# Minibinder substitutions against human RGS12

The target was the RGS domain of human Regulator of G-protein signaling 12.

Target sequence: SFERLLQDPVGVRYFSDFLRKEFSEENILFWQACEYFNHVPAHDKKELSYRAREIFSKFLCSKATTPVNIDSQAQLADDVLRAPHPDMFKEQQLQIFNLMKFDSYTRFLKSPLYQECI

Starting minibinder: SIPELERGLQGLIEYREDVRRELEESQARLAAVPPGSPAAREYEAEIRIARIRLAHTAKRMSKVRARIAEERRRLQ

A model of the two together, with the target as the first chain:
């Protein structure tokens, strides 16, 4: 399953290579950054603030260097950075998970790269 | 290679049209069911992902076109 693929370091490396070839590697990078962020303790305000700013500037803000595509209703204003919490990106992470699952993953399973992996 | 990239771009164009048709189909189905119903929520989710897929595909097409242009310059 796609969920198991994302938990397997070897599977993730093959899938990441596939995404790079499809010009869509930002999606797995964003997902992984959010996964790490989701597990930052809520009381660790310094780490939450640092990581939230890093994720927002790299992937989510209007001038992001490696933007991901999310629904317009899920766009975040930069004021969320004033009071970050571990689940602040979960909706965006879920959207990108589903994008990869229903788009890239279906093509990956039919790819020569996947055949090498199995 | 430029031929491989051009084939990829054509595939993205066709895929984009397929997603547009899926989006239109989901929108029509949403209009035919009661608001707030379980079916409506399912079609709304389909519409959200279809819109994300379209924007993502447009970004991929832009990157492929830029790569083709880069490769053409390198061969000059």
């Amino acid at each position: 399953s796609f969920e198991r693929l994302l938990q397997d370091p070897v599977g993730v490396r093959y899938f990441s290579d596939f995404l790079r070839k499809e010009f869509s590697e930002e999606n797995i990078l964003f997902w992984q950054a959010c996964e790490y962020f989701n597990h930052v303790p809520a009381h660790d305000k310094k780490e939450l603030s640092y990581r939230a700013r890093e994720i927002f500037s790299k992937f989510l803000c209007s001038k992001a260097t490696t933007p991901v595509n999310i629904d317009s209703q899920a766009q975040l204003a930069d004021d969320v950075l004033r009071a970050p919490h571990p689940d602040m990106f979960k909706e965006q992470q879920l959207q990108i998970f589903n994008l990869m699952k229903f788009d890239s993953y279906t093509r990956f399973l039919k790819s020569p790269l996947y055949q090498e992996c199995i | 290679s430029i031929p491989e990239l051009e084939r990829g771009l054509q595939g993205l164009i066709e895929y984009r049209e397929d997603v547009r048709r899926e989006l239109e189909e989901s929108q029509a189905r949403l209009a035919a069911v009661p608001p707030g119903s379980p079916a409506a929520r399912e079609y709304e989710a389909e519409i959200r992902i279809a819109r994300i897929r379209l924007a993502h595909t447009a970004k991929r097409m832009s990157k492929v076109r830029a790569r083709i242009a880069e490769e053409r310059r390198r061969l000059q």

All structures and outcomes here were computed, so statements about binding describe the quality of a predicted interface and rest on no experiment.

## The middle of helix 2 and the target's N69 loop

Round 1 made A55T in the binder's second helix and came out level with the starting design in the prediction. A55 had rested against target N69, whereas threonine only grazed it. The added hydroxyl found no hydrogen-bond partner on the target, and alanine stayed.

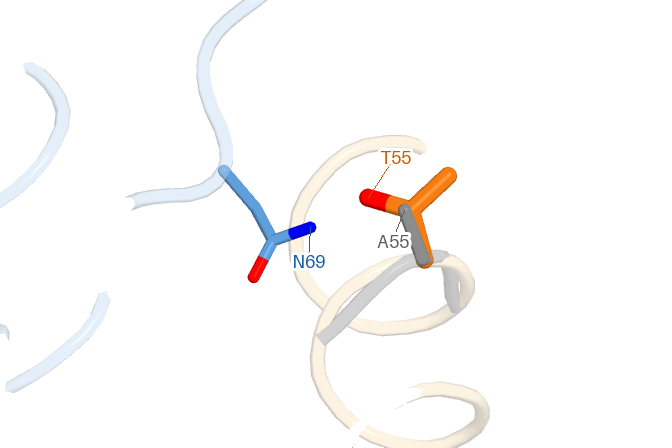
Binder A55T beside target N69, with the old side chain in gray, the new one in orange and the target in blue. These views use one predicted model apiece and draw its polar contacts as dashes; only those that persist from model to model count as bonds in the text.

Round 2 combined L12M in helix 1 with H56N and K59Q in helix 2, and came out ahead in the prediction, becoming the running best. N56 kept the histidine's hydrogen bond to target N27 and its contact with target L99, but no longer lay against N69. Q59 replaced a salt bridge to target E26 with a hydrogen bond, while still bonding to target N69 and the P67 backbone. M12 brushed target E22 and F23, where leucine had made no lasting contact. Elsewhere, binder R60 gained contact with target S24, and binder I52 lost target N69. Amides can both donate and accept hydrogen bonds, which may suit this polar patch, but the gain could not be assigned to any one substitution.

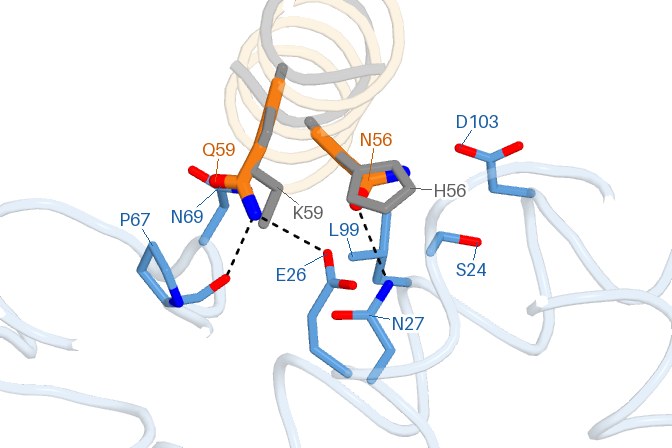
Binder H56N and K59Q among target S24, E26, N27, P67, N69, L99 and D103.

## Around target E22 and F23

Round 3 introduced R53K, R60L and R67W along helix 2, and fell far behind the running best in the prediction. Binder R53 had touched target L99, and binder R67 had lain against target F23. Binder R60 had held target E22 through a salt bridge and a hydrogen bond to its backbone. The variant could not be placed reliably on the target and was dropped. Leucine can form neither of those bonds, making R60L a plausible cause, though it was never tested alone.

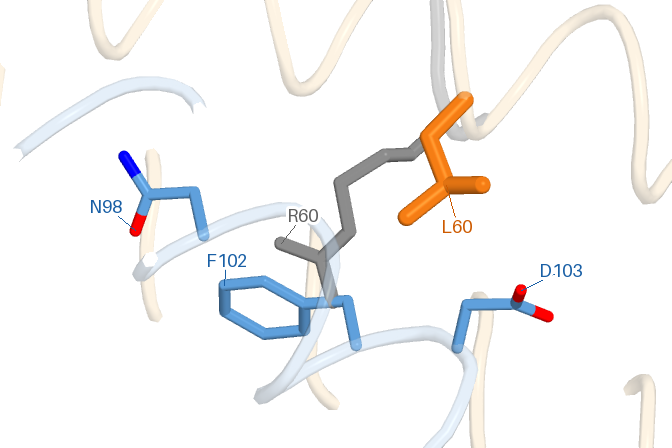
Binder R60L, with the old binder overlaid on the new pose, near target N98, F102 and D103.

Round 4 tried V64E in helix 2, which was expected to reduce affinity and was not kept. Glutamate still touched target F23, as valine had, but binder L5 lost its contact with that ring. Farther away, binder I52 exchanged target I70 for N69, and binder R53 reached target D103. A carboxylate is probably a poor neighbour for a phenylalanine flanked by the target's acidic E22 and E26.

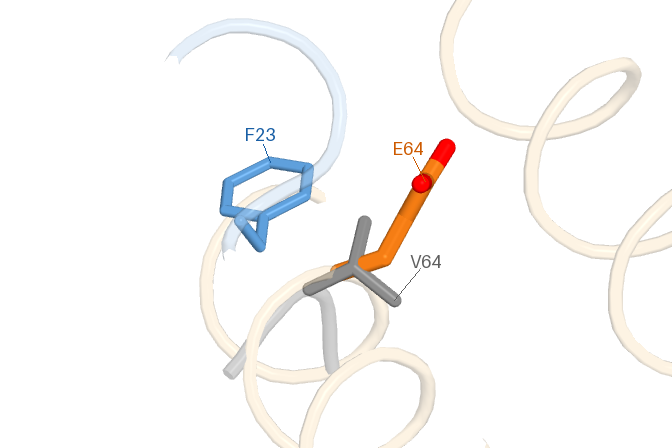
Binder V64E next to target F23.

## Helix 1 and the edges of the interface

Round 5 made Y15T in helix 1 and came out slightly ahead in the prediction, so it was carried forward. Tyrosine had leaned on target D103 and hydrogen-bonded to it, while threonine only skimmed target D103 and R107. Binder R53 now met that aspartate and formed a salt bridge with it. Removing the ring may have given the arginine room to reach its partner.

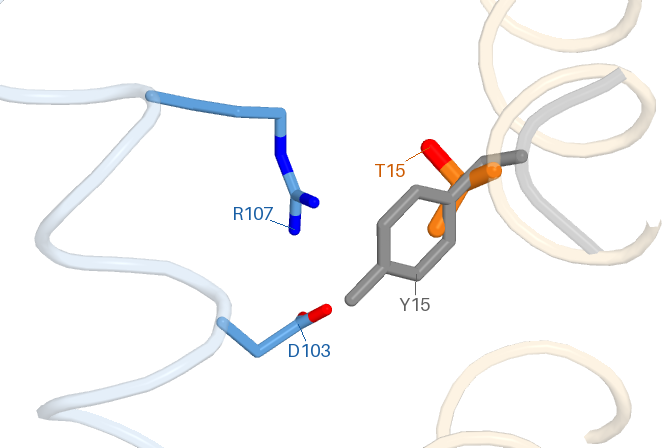
Binder Y15T facing target D103 and R107.

In round 6, A55K left predicted affinity about where it was. Lysine kept the contact with target N69 and added hydrogen bonds to target S72 and the I70 backbone. Those bonds may only have repaid the cost of ordering a flexible side chain and taking it out of water. The running best retained alanine.

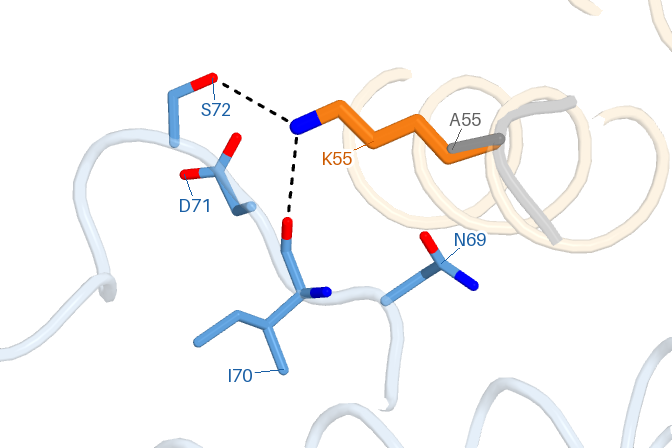
Binder A55K alongside target N69, I70, D71 and S72.

Round 7, E14D in helix 1, also made no appreciable difference to the prediction and was set aside. Neither acid touched the target consistently, so shortening the side chain altered little, although binder I49 picked up a contact with target L99.

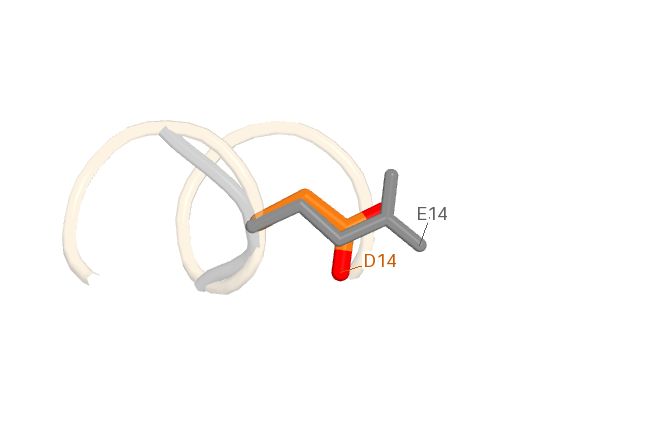
Binder E14D, with no target residue near enough to be drawn.

## Helix 2 along the target's Q95 to F102 surface

Round 8 paired I49L with R65E, both in helix 2, and was expected to enhance affinity slightly. Both entered the running best. Leucine kept the isoleucine's contact with target F102 and also reached N98, while binder position 65 stayed clear of the target before and after. Leucine branches farther from the backbone and may fit this helical surface better, but an effect of the charge reversal could not be excluded.

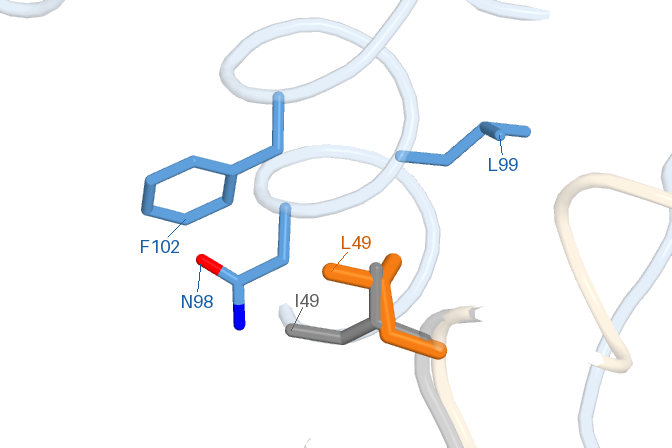
Binder I49L against target N98, L99 and F102.

Round 9 tested the neighbouring A50N, which tied with the running best in the prediction and was not adopted. Neither residue had a regular partner on the target. Binder R67 lost its contact with target F23 at no evident cost.

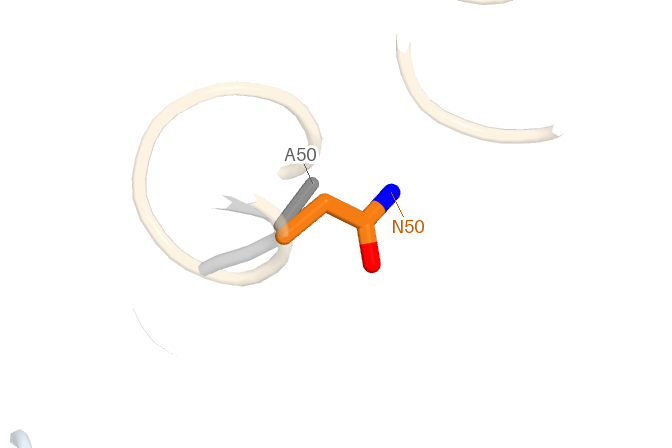
Binder A50N, with no target residue within drawing range.

Round 10 brought together I52L, V64L and R67W in helix 2, and came out slightly behind in the prediction. L52 still met target I70, D71 and Q95, but lost the isoleucine's contact with L99. Binder L64 and W67 both lay against target F23, as their predecessors had, while binder L5 lost that ring and binder R48 lost target D71. Extra hydrophobic bulk near the phenylalanine may have displaced existing packing, though the small loss could not be traced to one substitution. None was kept.

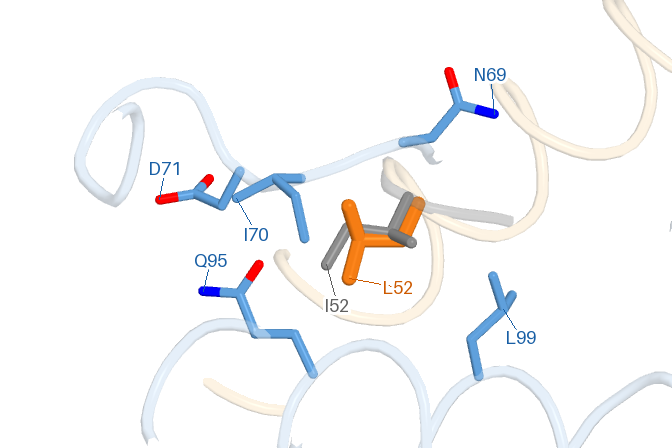
Binder I52L among target N69, I70, D71, Q95 and L99.

## The polar centre and its flanks

Round 11 restored the starting histidine with N56H, and predicted affinity was essentially unchanged. Histidine preserved the hydrogen bond to target N27 and the contact with L99, while also touching target S24 and bonding to N69. Binder I52 regained target N69 as well. The fuller set of contacts brought no advantage, so N56 stayed. The tie also suggested that H56N alone did not account for round 2, although other positions had changed since.

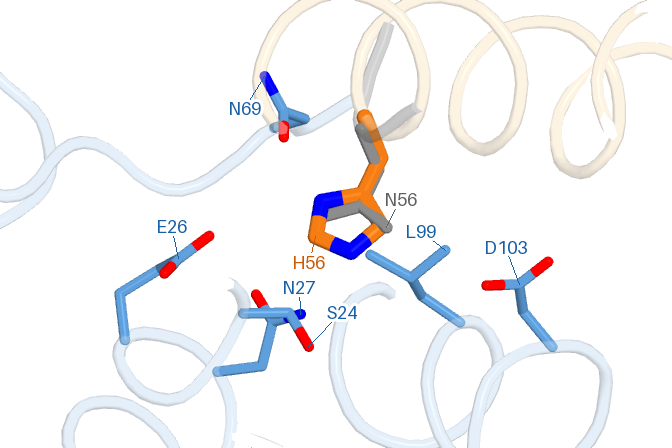
Binder N56H surrounded by target S24, E26, N27, N69, L99 and D103.

Round 12 made R53K alone and finished even with the running best in the prediction. Lysine lost the salt bridge to target D103 but still lay against L99 and D103, and it added contact with target F102 and a hydrogen bond to that residue's backbone. It also avoided arginine's close approach to the like charge of target R107. These effects may have cancelled, and R53 was retained. R53K by itself was therefore unlikely to explain round 3.

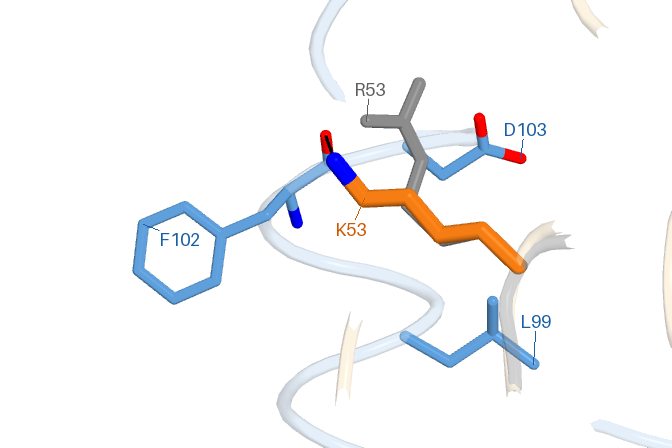
Binder R53K beside target L99, F102 and D103.

Round 13, V64A, was neutral in the prediction, and valine remained. Alanine still touched target F23, and binder M12 now settled against the ring too, while binder L49 lost target N98. Since a smaller side chain was tolerated, the setback with V64E more likely came from glutamate's charge than from the absence of valine.

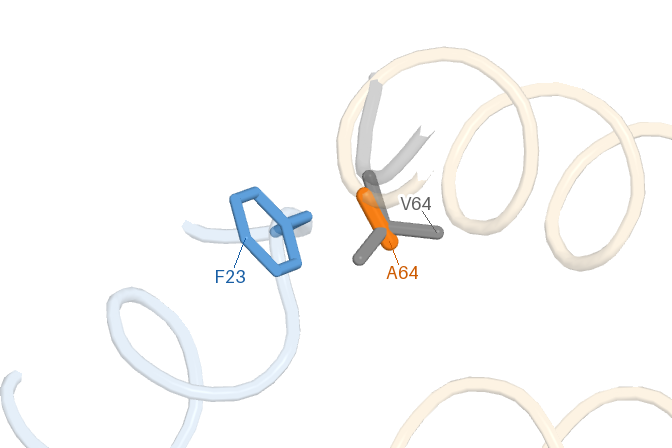
Binder V64A next to target F23.

Round 14 combined N56Y, Q59R and R67I, a set expected to reduce affinity and not carried forward. Y56 spread across target S24, N69, L99 and D103 and hydrogen-bonded to S24 and S104, but gave up the bond to target N27. R59 kept a bond to target N69 and rested against P67, losing the bonds to target E26 and the P67 backbone. I67 maintained contact with target F23. Nearby, binder I52 shifted from target I70 to N69, which binder A55 no longer touched. The larger residues at 56 and 59 may have disrupted a closely spaced polar network, though neither was tested separately.

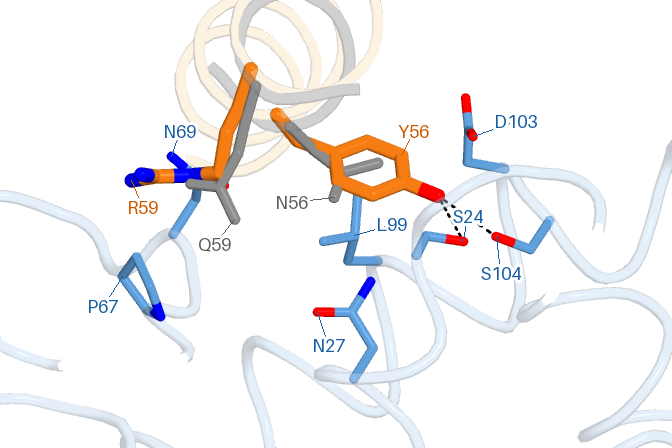
Binder N56Y and Q59R with target S24, N27, P67, N69, L99, D103 and S104.

With R53Y, round 15 came out behind in the prediction, and arginine stayed. Tyrosine still covered target L99 and D103 but could not form the salt bridge, and binder I52 lost target I70. Lysine had been tolerated without that bridge, so the preference here was probably for a flexible, positively charged side chain near the aspartate.

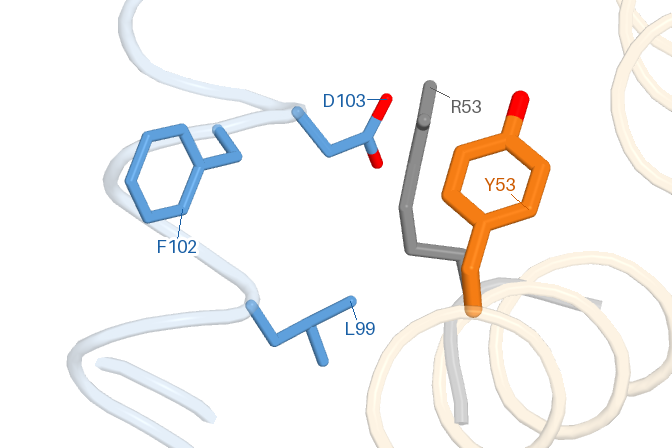
Binder R53Y facing target L99, F102 and D103.

Round 16 joined T15H to Q59K and produced no clear change in predicted affinity. H15 hydrogen-bonded to target D103 and R107, which threonine had scarcely reached. K59 restored the salt bridge to target E26 while keeping the bonds to N69 and the P67 backbone. Binder I52 again traded target I70 for N69, and a backbone hydrogen bond linked binder N56 to target N69. The new polar contacts may have been worth little more than the bonds to water they replaced, and neither substitution was adopted.

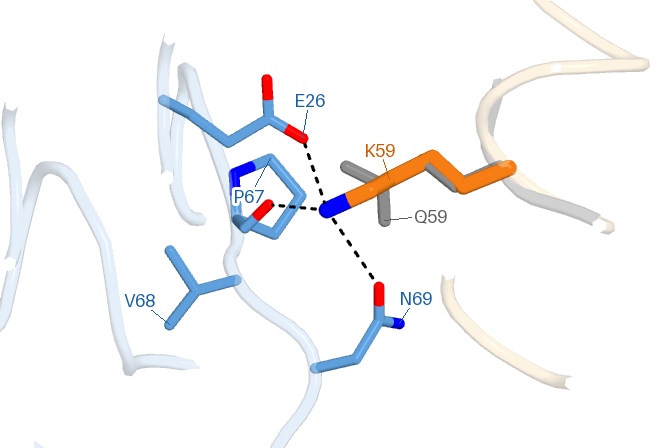
Binder Q59K near target E26, P67, V68 and N69.

## The target's F23 and D71 loops

Round 17 made M12K in helix 1 with R48Y and K63I in helix 2, and was expected to reduce affinity sharply. In the running best, M12 had lightly touched target E22 and F23, and R48 had rested on target D71. K63 had lain against target F23, bonded to its backbone and formed a salt bridge with target E26. The variant had no dependable binding arrangement and was discarded. Isoleucine cannot reproduce the lysine's polar bonds, which made K63I a reasonable suspect, but either companion could have contributed.

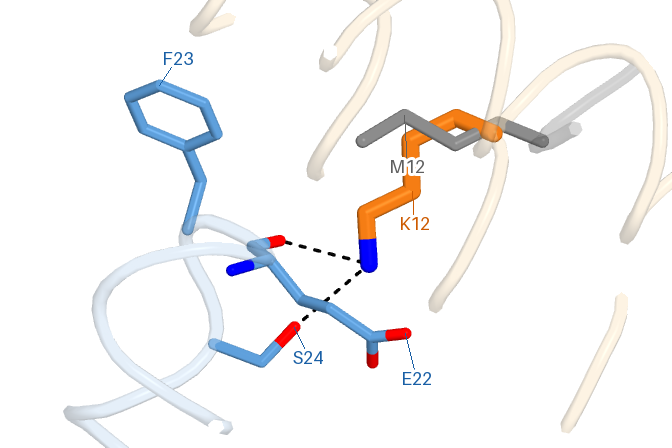
Binder M12K near target E22, F23 and S24.

Round 18 tested I52L alone, and the prediction rated it on a par with the running best, which kept isoleucine. Leucine held target I70 and D71 but lost Q95 and L99. Binder R48 also lost target D71, and binder L49 lost target N98. The contacts did not explain why this cost so little. The tie hinted that the slight loss in round 10 involved V64L, R67W or the combination.

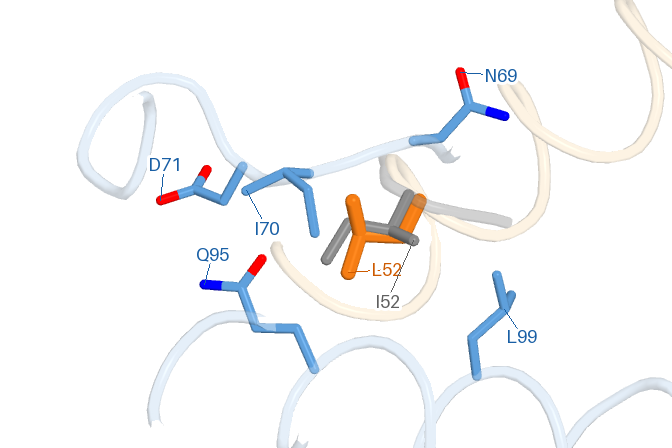
Binder I52L with target N69, I70, D71, Q95 and L99.

Round 19 paired I52N with A55N and came out behind in the prediction, leaving the running best in place. N52 hydrogen-bonded to target Q95 and the D71 backbone but lost the hydrophobic contacts with I70 and L99. N55 touched target N69 as alanine had. Binder R48 switched from resting on target D71 to a salt bridge with it, and binder L49 lost target N98. Because position 55 had tolerated other polar residues, the loss of a nonpolar side chain at 52 was the likelier cause, though unproven.

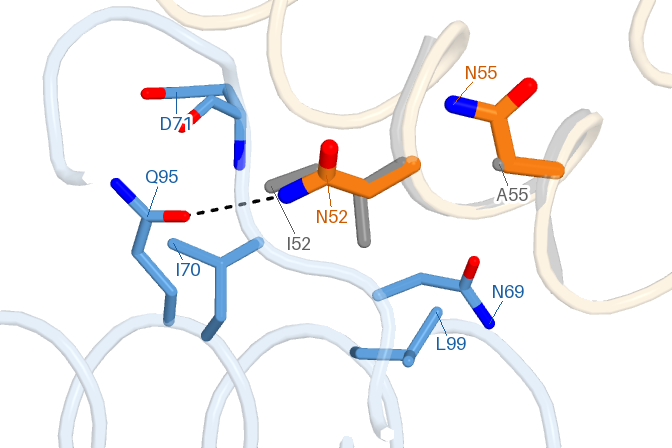
Binder I52N and A55N among target N69, I70, D71, Q95 and L99.

## The whole interface

The best design was the one from round 8, carrying L12M, Y15T, I49L, H56N, K59Q and R65E. It came out far ahead of the start in the prediction, with a confidently modelled interface.

Final sequence: SIPELERGLQGMIETREDVRRELEESQARLAAVPPGSPAAREYEAEIRLARIRLANTAQRMSKVEARIAEERRRLQ

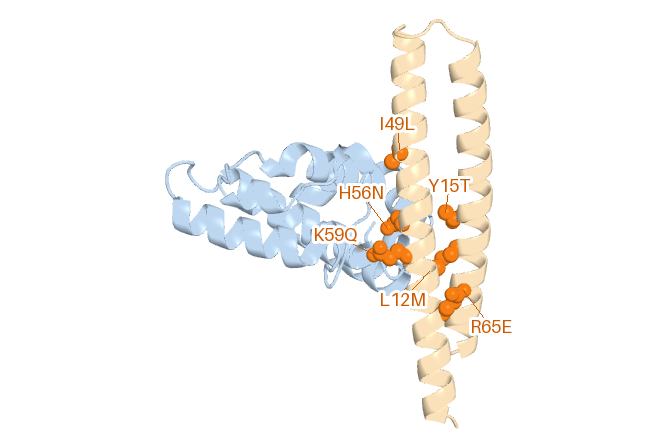
The final complex, with the target in pale blue, the binder in pale orange and side chains that differ from the start as orange spheres.

The predictions favored an interface carried mainly by binder helix 2. At one end, they favored aliphatic residues: leucine at 49 against target N98 and F102, and isoleucine or leucine at 52 beside target I70. Arginine or lysine suited position 53 near target D103, with threonine slightly preferred to tyrosine at nearby position 15. In the centre, they favored asparagine or histidine at 56 to bond with target N27, and glutamine or lysine at 59 to engage target E26, N69 and the P67 backbone. At the other end, binder R60 and K63 paired with target E22 and E26, while binder L5, R67 and a small nonpolar residue at 64 surrounded target F23. Binder positions 14, 50 and 55 tolerated the single substitutions tried.

The predictions disfavored glutamate at 64 and tyrosine at 53. On the less direct evidence of combined substitutions, they also disfavored a polar residue at 52, bulkier residues at 56 and 59, and above all hydrophobic replacements for binder R60 or K63.